# Tuning a nanobody against translation initiation factor IF-1

The target is translation initiation factor IF-1, a small protein that helps bacteria begin protein synthesis: MPKDDSIEVEGTVMEPLPNAMFRVVLDNGHKVLAHISGKMRMHFIRILPGDKVKVELSPYDLTRGRITYRAK

The starting binder is a 120-residue nanobody: QVKLQQSGGGLVQPGGSLRLSCAASESFSGLNLMGWYRQAPGNQRELVATILSFGGTKYADSVKGRFTISRDNAKNTVYLQMNNLEPGDTAVYYCNLRVLRSPTSQADYWGQGTQVTVSS

Co-folded model of the target and the binder:
Amino acid sequence: MPKDDSIEVEGTVMEPLPNAMFRVVLDNGHKVLAHISGKMRMHFIRILPGDKVKVELSPYDLTRGRITYRAK
Amino acid sequence: QVKLQQSGGGLVQPGGSLRLSCAASESFSGLNLMGWYRQAPGNQRELVATILSFGGTKYADSVKGRFTISRDNAKNTVYLQMNNLEPGDTAVYYCNLRVLRSPTSQADYWGQGTQVTVSS
């Protein structure tokens, strides 16, 4: 899946889920499941409920987003 | 069943403009994505532009600055305004709708295809 096709959206982490997934509520109120990016994992970034994040959504599979940034 | 009805294609000279439309037979309140893909003979279908139900867009590099995607949620319709058309834009254009039915389940719908031909 080409990286260039993803759409970046913003949201707030609701809760952690099994298998390193997170439930994220997007700014419009819609909920998606997302995992952290490999880069964030390599830097040991912790994701907690309430964190504001950027999520990449694939136009091919909306069921799995990718968290790429955590705002303070 | 959801139907996507496309319109607006045709033959145009280089530098010309066309507007494509795609109307869905139903409305969707959940997260959804509408978009346009194109396929020329002998090539793979490629993404042209997509737009989320709340407005986020993405364009292929080859069409940035020339094509504009928009949607009218009240009419369940997505549009593609194609300006400054080039022979390389010649393809069958397909409308696509993806709807997130649950956190783990999505439904995928395609329009019938509309020919766009750019030729002098």

The site spans the target's acidic Asp4 and Asp5, a strand surface bearing Ile7, Val9, Leu26, His30 and Leu33, and a loop from Pro59 to Thr63. Numbering runs sequentially along each chain, without an antibody scheme.

Every structure and binding outcome here is computed by a prediction model, and none is measured. Each variant is built on and compared with the working design, the best so far.

## Lys58Asn + Pro103Thr + Thr104Asn

This variant is predicted to underperform the starting design. The binder's Lys58, in CDR2, had hydrogen-bonded to the target's Asp4 backbone and rested against Asp5 and Ile7. In CDR3, Pro103 had touched the target's Leu33, with Thr104 on the fringe. No reliable pose emerges for the variant. Losing a long, positive side chain beside acidic residues is a plausible cost, but it is not tested alone.

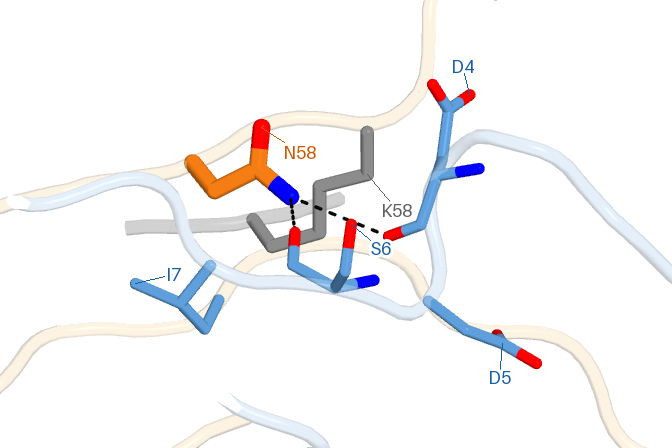
Lys58Asn beside the target's Asp4 to Ile7, with the old side chain gray, the new one orange and target residues blue. Only one of the repeated predictions is pictured each time, with dashes for its possible hydrogen bonds; the text goes by what most predictions agree on, which may be fewer bonds.

## Gly30Asp + Leu100Phe + Ser105Tyr

With these substitutions in place, predicted binding falls sharply. The binder's Gly30 and Ser105 had only grazed the target, whereas Leu100 in CDR3 had nestled against its Leu62 and Thr63. All three replacements are larger, so crowding is possible, though the variant's placement is too uncertain to tell.

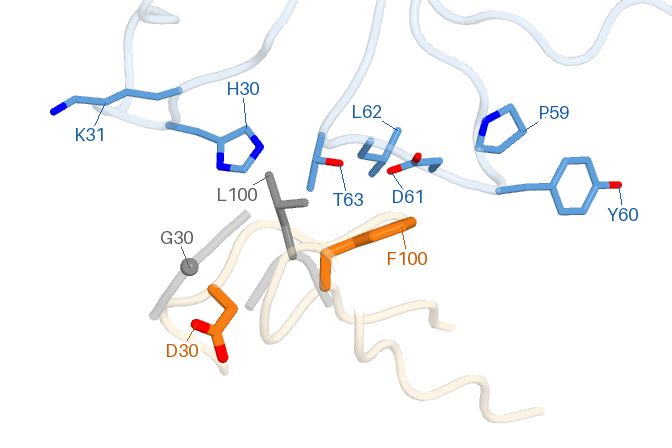
Leu100Phe and Gly30Asp near the target's His30, Lys31 and Pro59 to Thr63.

## Gly56Ala

Against IF-1, Gly56Ala is computed to be strongly favorable. This CDR2 position goes from brushing the target's Ile7 to packing against it. The binder's Lys58 and Gln106 gain hydrogen bonds to the backbone of the target's Ser6 and Pro59, respectively, while some packing elsewhere lapses. Alanine adds a hydrophobic methyl group and restricts the backbone, and either could help seat the loop. This becomes the working design.

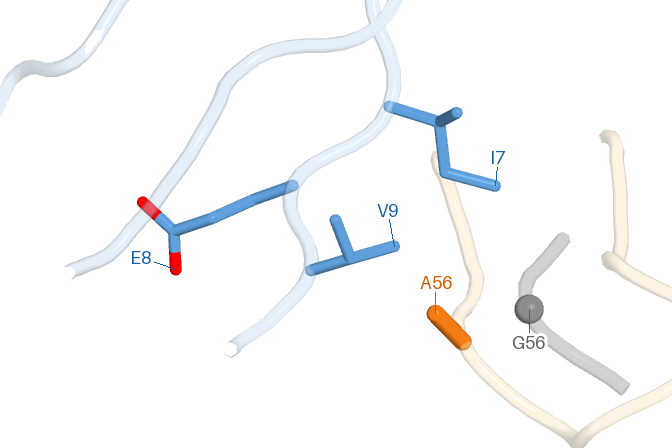
Gly56Ala beside the target's Ile7, Glu8 and Val9.

## Arg98Glu

Carrying Arg98Glu, the binder is predicted to trail the working design by a wide margin. Arg98, in CDR3, had lain against the target's Pro59 and Tyr60, and without it the model finds no dependable pose. Glutamate is shorter and reverses the charge near a loop containing the target's Asp61, so lost packing and repulsion may both contribute.

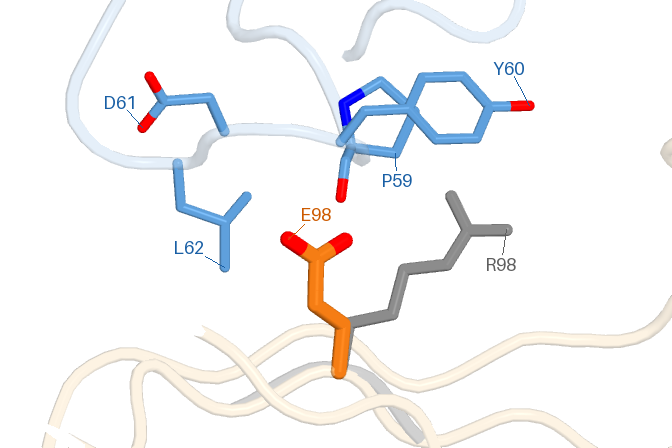
Arg98Glu, overlaid on the earlier pose, with the target's Pro59 to Leu62.

## Leu31Glu + Leu33Asp + Leu52Val

With this trio, modelled binding drops steeply. The binder's Leu31 and Leu33, in CDR1, had covered the target's His30, Leu62 and Pro59, while Leu52 in CDR2 met Ile7. The new complex cannot be placed with confidence. Burying carboxylates against largely nonpolar surface is generally costly, which may explain the result, although the shorter Val52 could also matter.

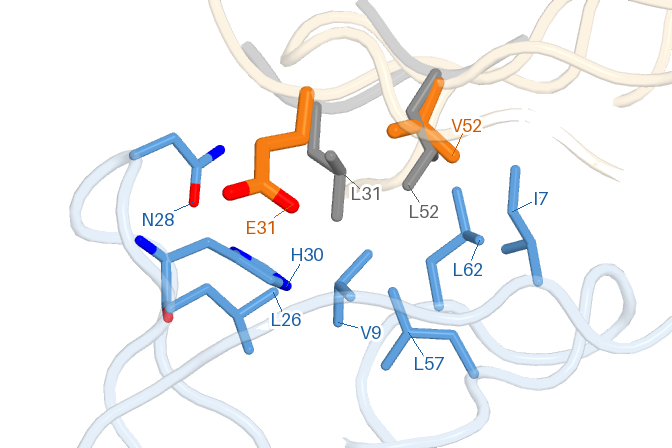
Leu31Glu and Leu52Val, overlaid on the earlier pose, near the target's Ile7, His30 and Leu62.

## Lys58Asp + Arg98Trp + Gln106His

The prediction for this combination is strongly unfavorable. The binder's Lys58 had formed a salt bridge with the target's Asp4, Arg98 had leaned on Pro59 and Tyr60, and Gln106 in CDR3 had hydrogen-bonded to the Pro59 and Leu62 backbone. No trustworthy pose remains. Aspartate would put like charges together, and the two rings may lack the flexibility of the side chains they replace.

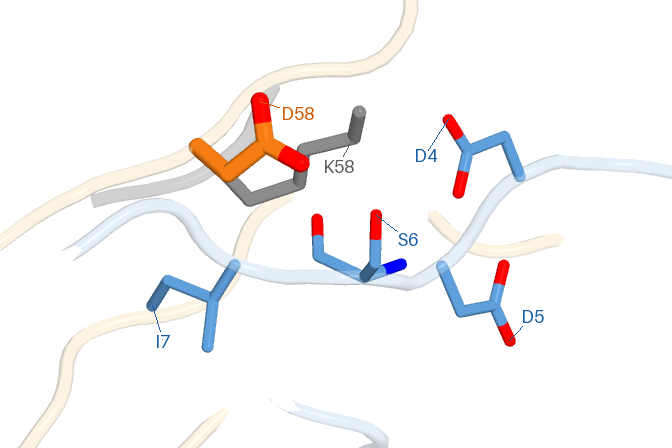
Lys58Asp, overlaid on the earlier pose, beside the target's Asp4 to Ile7.

## Gly30Ser + Ser53Asp + Pro103Glu

This variant is expected to outperform the working design. None of these binder positions had held a firm contact. Now Asp53 in CDR2 hydrogen-bonds to the target's His30, and Glu103 forms a salt bridge with its Arg23 while packing against its Leu33. Ser30 only skims His30. Both acids find complementary partners, a likely source of the gain, though neither is isolated. All three substitutions carry forward.

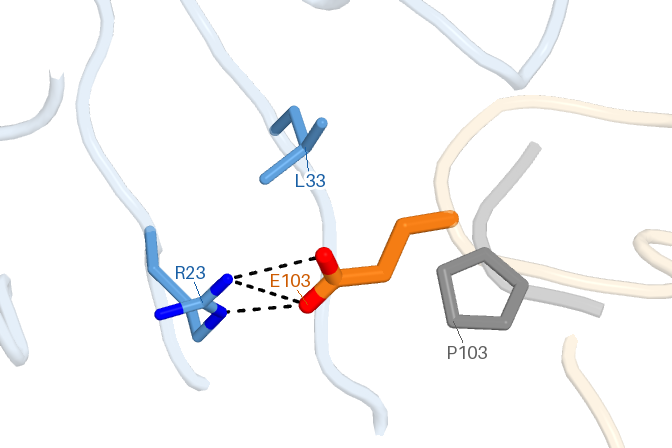
Pro103Glu with the target's Arg23 and Leu33, the old binder overlaid on the new pose.

## Leu33Tyr

With tyrosine at binder position 33, predicted binding falls a long way. Leucine had touched the target's Pro59. Tyrosine keeps that contact, reaches Leu62 and hydrogen-bonds to the Pro59 backbone, while the binder's Leu47 slips off Pro59. These contacts do not explain so large a loss. The ring may be awkward to accommodate, and a richer set of contacts need not mean a better design.

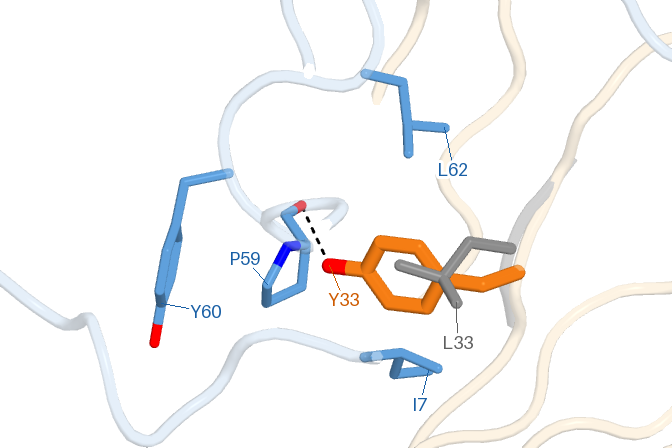
Leu33Tyr among the target's Ile7, Pro59, Tyr60 and Leu62.

## Leu33Val + Thr50Tyr + Thr57Gly

Against this target, the set is computed to be favorable. In CDR2, Thr50 had hardly reached the target, but Tyr50 hydrogen-bonds to the backbone of its Asp5 and Ile7 and packs against both and Pro59. The binder's smaller Val33 trades Pro59 for Leu62, possibly making room for the ring. Position 57 stays marginal, and the binder's Leu52 loses contact with Ile7. Tyr50 looks like the main contributor, but that is an inference. The working design takes all three.

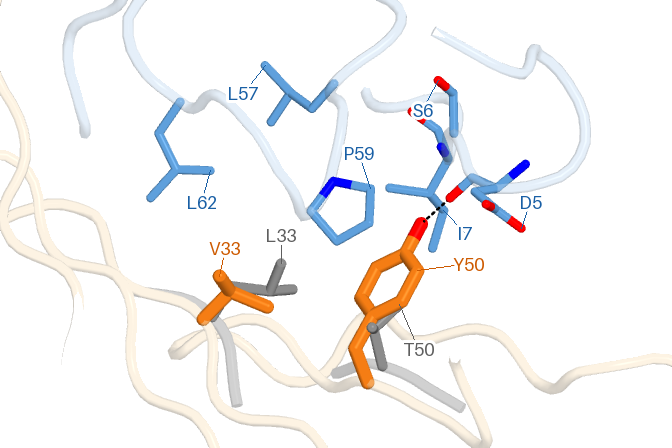
Thr50Tyr and Leu33Val near the target's Asp5, Ile7, Pro59 and Leu62.

## Phe54Tyr

The binder with Phe54Tyr is predicted to fall short of the working design. Phe54, in CDR2, had sat against the target's Val9, Leu26, Asn28 and His30. Tyrosine retains only Val9 and Asn28, and the neighboring Asp53 loses its packing against His30. The added hydroxyl apparently keeps the ring from settling into this partly hydrophobic patch.

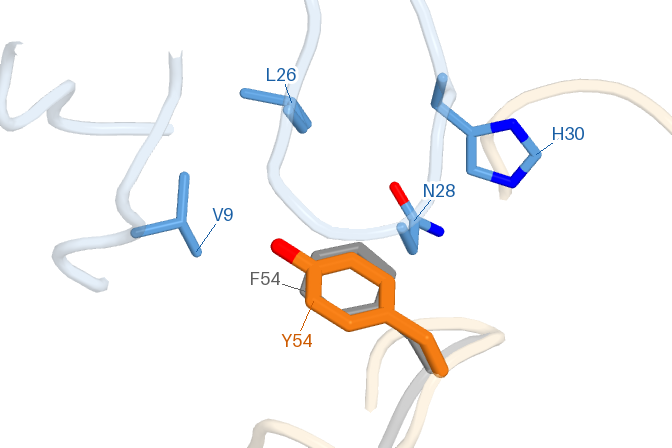
Phe54Tyr with the target's Val9, Leu26, Asn28 and His30.

## Leu31Asn + Asp53Asn + Glu103Arg

With these three in place, expected binding declines sharply. The binder's Leu31 had packed against the target's His30 and Leu62, Asp53 had bonded to His30, and Glu103 had paired with Arg23. The model no longer settles on a pose. Arg103 would face another arginine and Asn31 gives up hydrophobic surface, so there are several plausible causes.

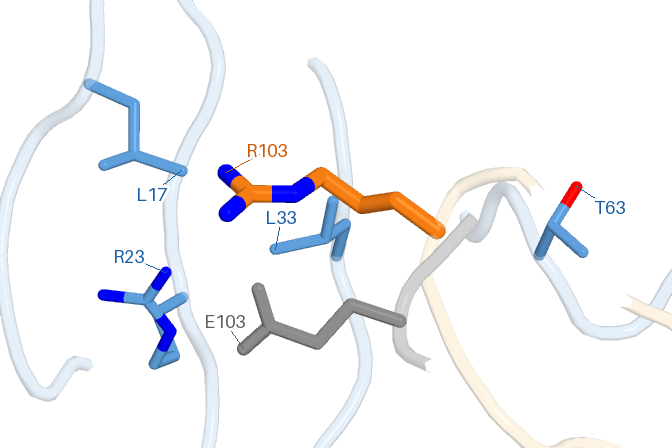
Glu103Arg, overlaid on the earlier pose, near the target's Arg23 and Leu33.

## Phe54Leu + Leu100Tyr + Thr104Gln

This grouping is modelled as highly unfavorable. It removes the binder's Phe54 ring from the target's Val9 and Leu26 patch, puts a ring where Leu100 had met Leu62 and Thr63, and lengthens the peripheral residue 104. The resulting pose is unreliable. Both variants with an aromatic residue at 100 fare badly, although each carries other changes.

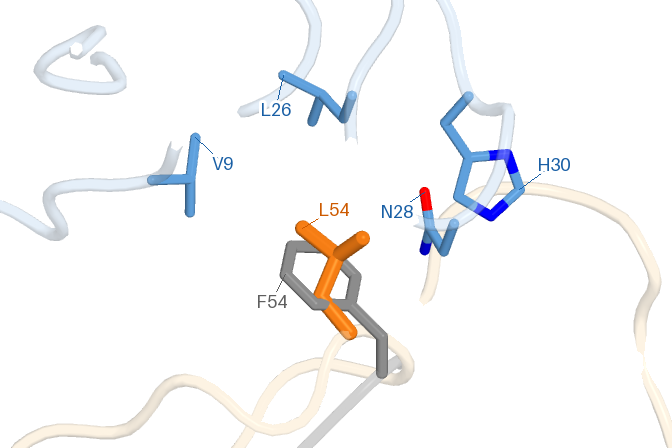
Phe54Leu with the target's Val9, Leu26, Asn28 and His30.

## Val33Tyr + Asp53Gln + Gly57Tyr

This variant is predicted to bind less well than the working design. The binder's Tyr33 again adds a hydrogen bond to the target's Pro59 backbone, while Leu31 loses touch with Leu62. Gln53 preserves the His30 hydrogen bond without the charge, and Tyr57 remains at the margin. Given its earlier result alone, Tyr33 is the leading suspect.

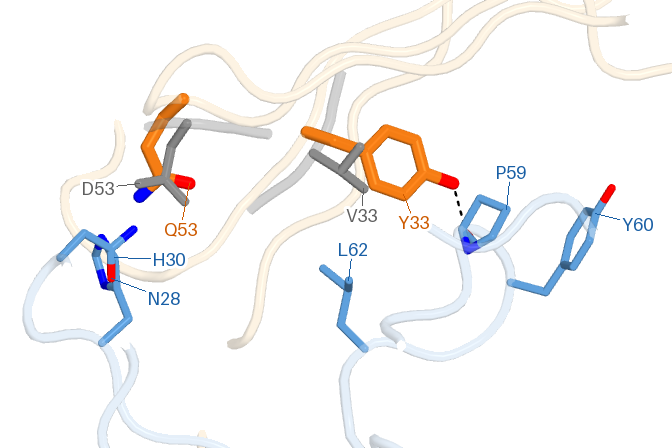
Val33Tyr and Asp53Gln near the target's His30, Pro59 and Leu62.

## Tyr50Thr + Asp53Ser + Ala56Gly

With these starting residues restored, computed binding falls. The binder's Thr50 still touches the target's Pro59 but loses tyrosine's backbone hydrogen bonds, and Ser53 gives up the bond to His30. Position 56 only brushes Ile7 either way. The binder's Leu52 picks up packing against Ile7 and Leu57, apparently too little to compensate.

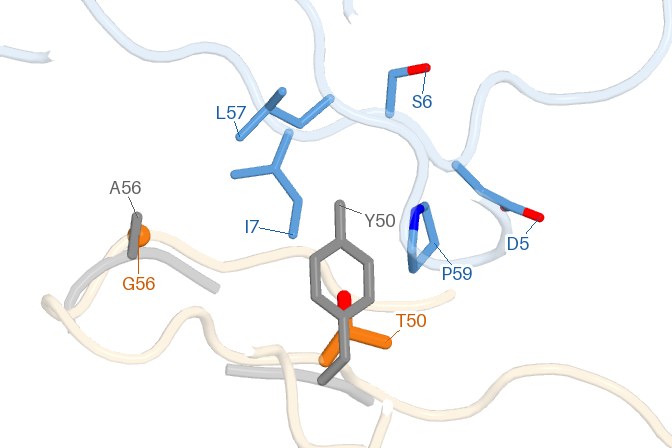
Tyr50Thr and Ala56Gly near the target's Asp5, Ile7, Leu57 and Pro59.

## Thr104Asn

Against IF-1, Thr104Asn is predicted to be about neutral. The binder's threonine had grazed the target's Leu33 and Thr63, and asparagine instead hydrogen-bonds to its Arg64. An exposed bond competes with water and may add little. This also hints that the first variant's loss came from its other substitutions. The working design keeps Thr104.

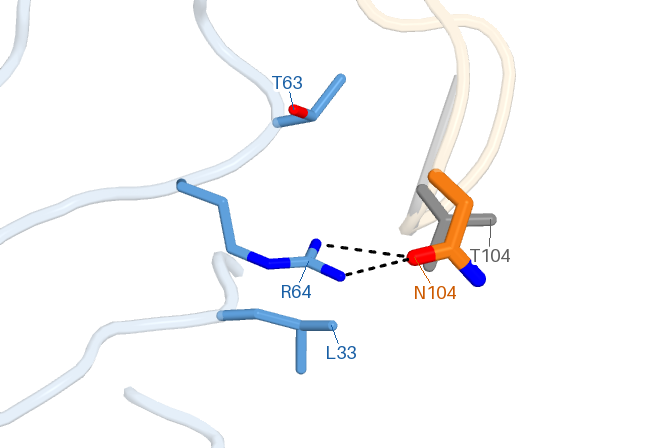
Thr104Asn with the target's Leu33, Thr63 and Arg64.

## Val33Leu + Tyr50Thr + Glu103Pro

Carrying these reversions, the binder is expected to underperform the working design. Its Leu33 shifts from the target's Leu62 to Ile7 and Pro59, Thr50 loses the backbone hydrogen bonds, and Pro103 cannot pair with Arg23. A new salt bridge from the binder's Glu46 to the target's Lys3 does not appear to cover those losses.

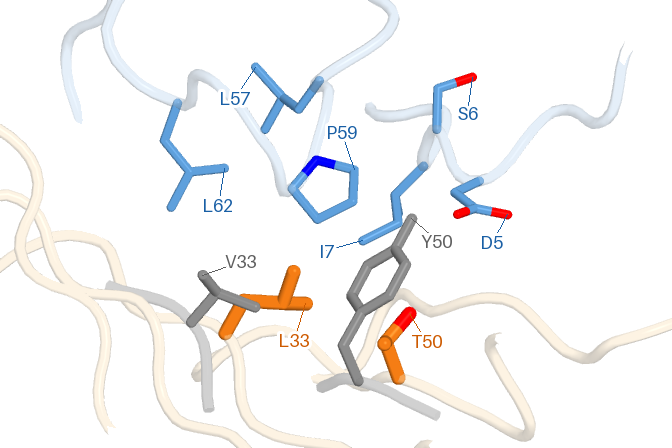
Tyr50Thr and Val33Leu near the target's Asp5, Ile7, Pro59 and Leu62.

## The final design

The best design carries Gly30Ser + Leu33Val + Thr50Tyr + Ser53Asp + Gly56Ala + Thr57Gly + Pro103Glu. It is predicted to bind far better than the start, with a confidently modelled interface.

Its sequence is: QVKLQQSGGGLVQPGGSLRLSCAASESFSSLNVMGWYRQAPGNQRELVAYILDFGAGKYADSVKGRFTISRDNAKNTVYLQMNNLEPGDTAVYYCNLRVLRSETSQADYWGQGTQVTVSS

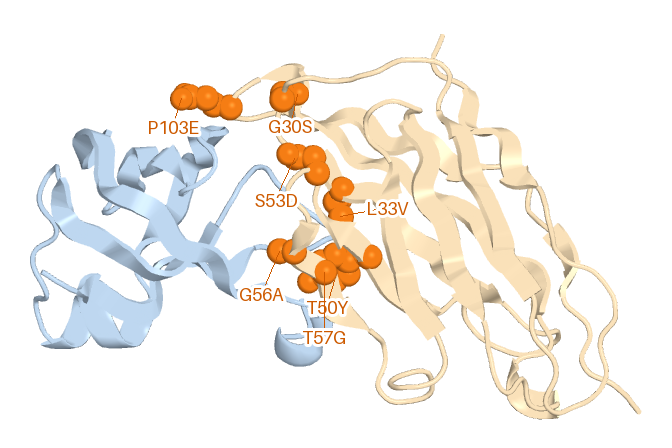
The final complex, with the target pale blue, the binder pale orange and side chains that differ from the start as orange spheres.

## What IF-1 wants from a binder

The clearest lessons come from single substitutions. The predictions favor alanine over glycine at binder position 56, phenylalanine over tyrosine at 54 against the target's Val9 and Leu26, and arginine over glutamate at 98 beside its Pro59 and Tyr60. At binder position 33, they favor an aliphatic side chain over tyrosine.

Grouped substitutions give softer evidence for the rest. The favored binder uses Tyr50 and Lys58 to grip the backbone of the target's Asp4 to Ile7, and acids at 53 and 103 to meet its His30 and Arg23. The binder's Leu31 and Leu100 supply hydrophobic cover around the target's Leu62, while Gln106 bonds to that loop's backbone.

The predictions argue against acids at binder positions 58 and 98, polar replacements for Leu31, rings at 33 and 100, and a positive charge facing the target's Arg23. An extra hydrogen bond alone is no guarantee of better predicted binding.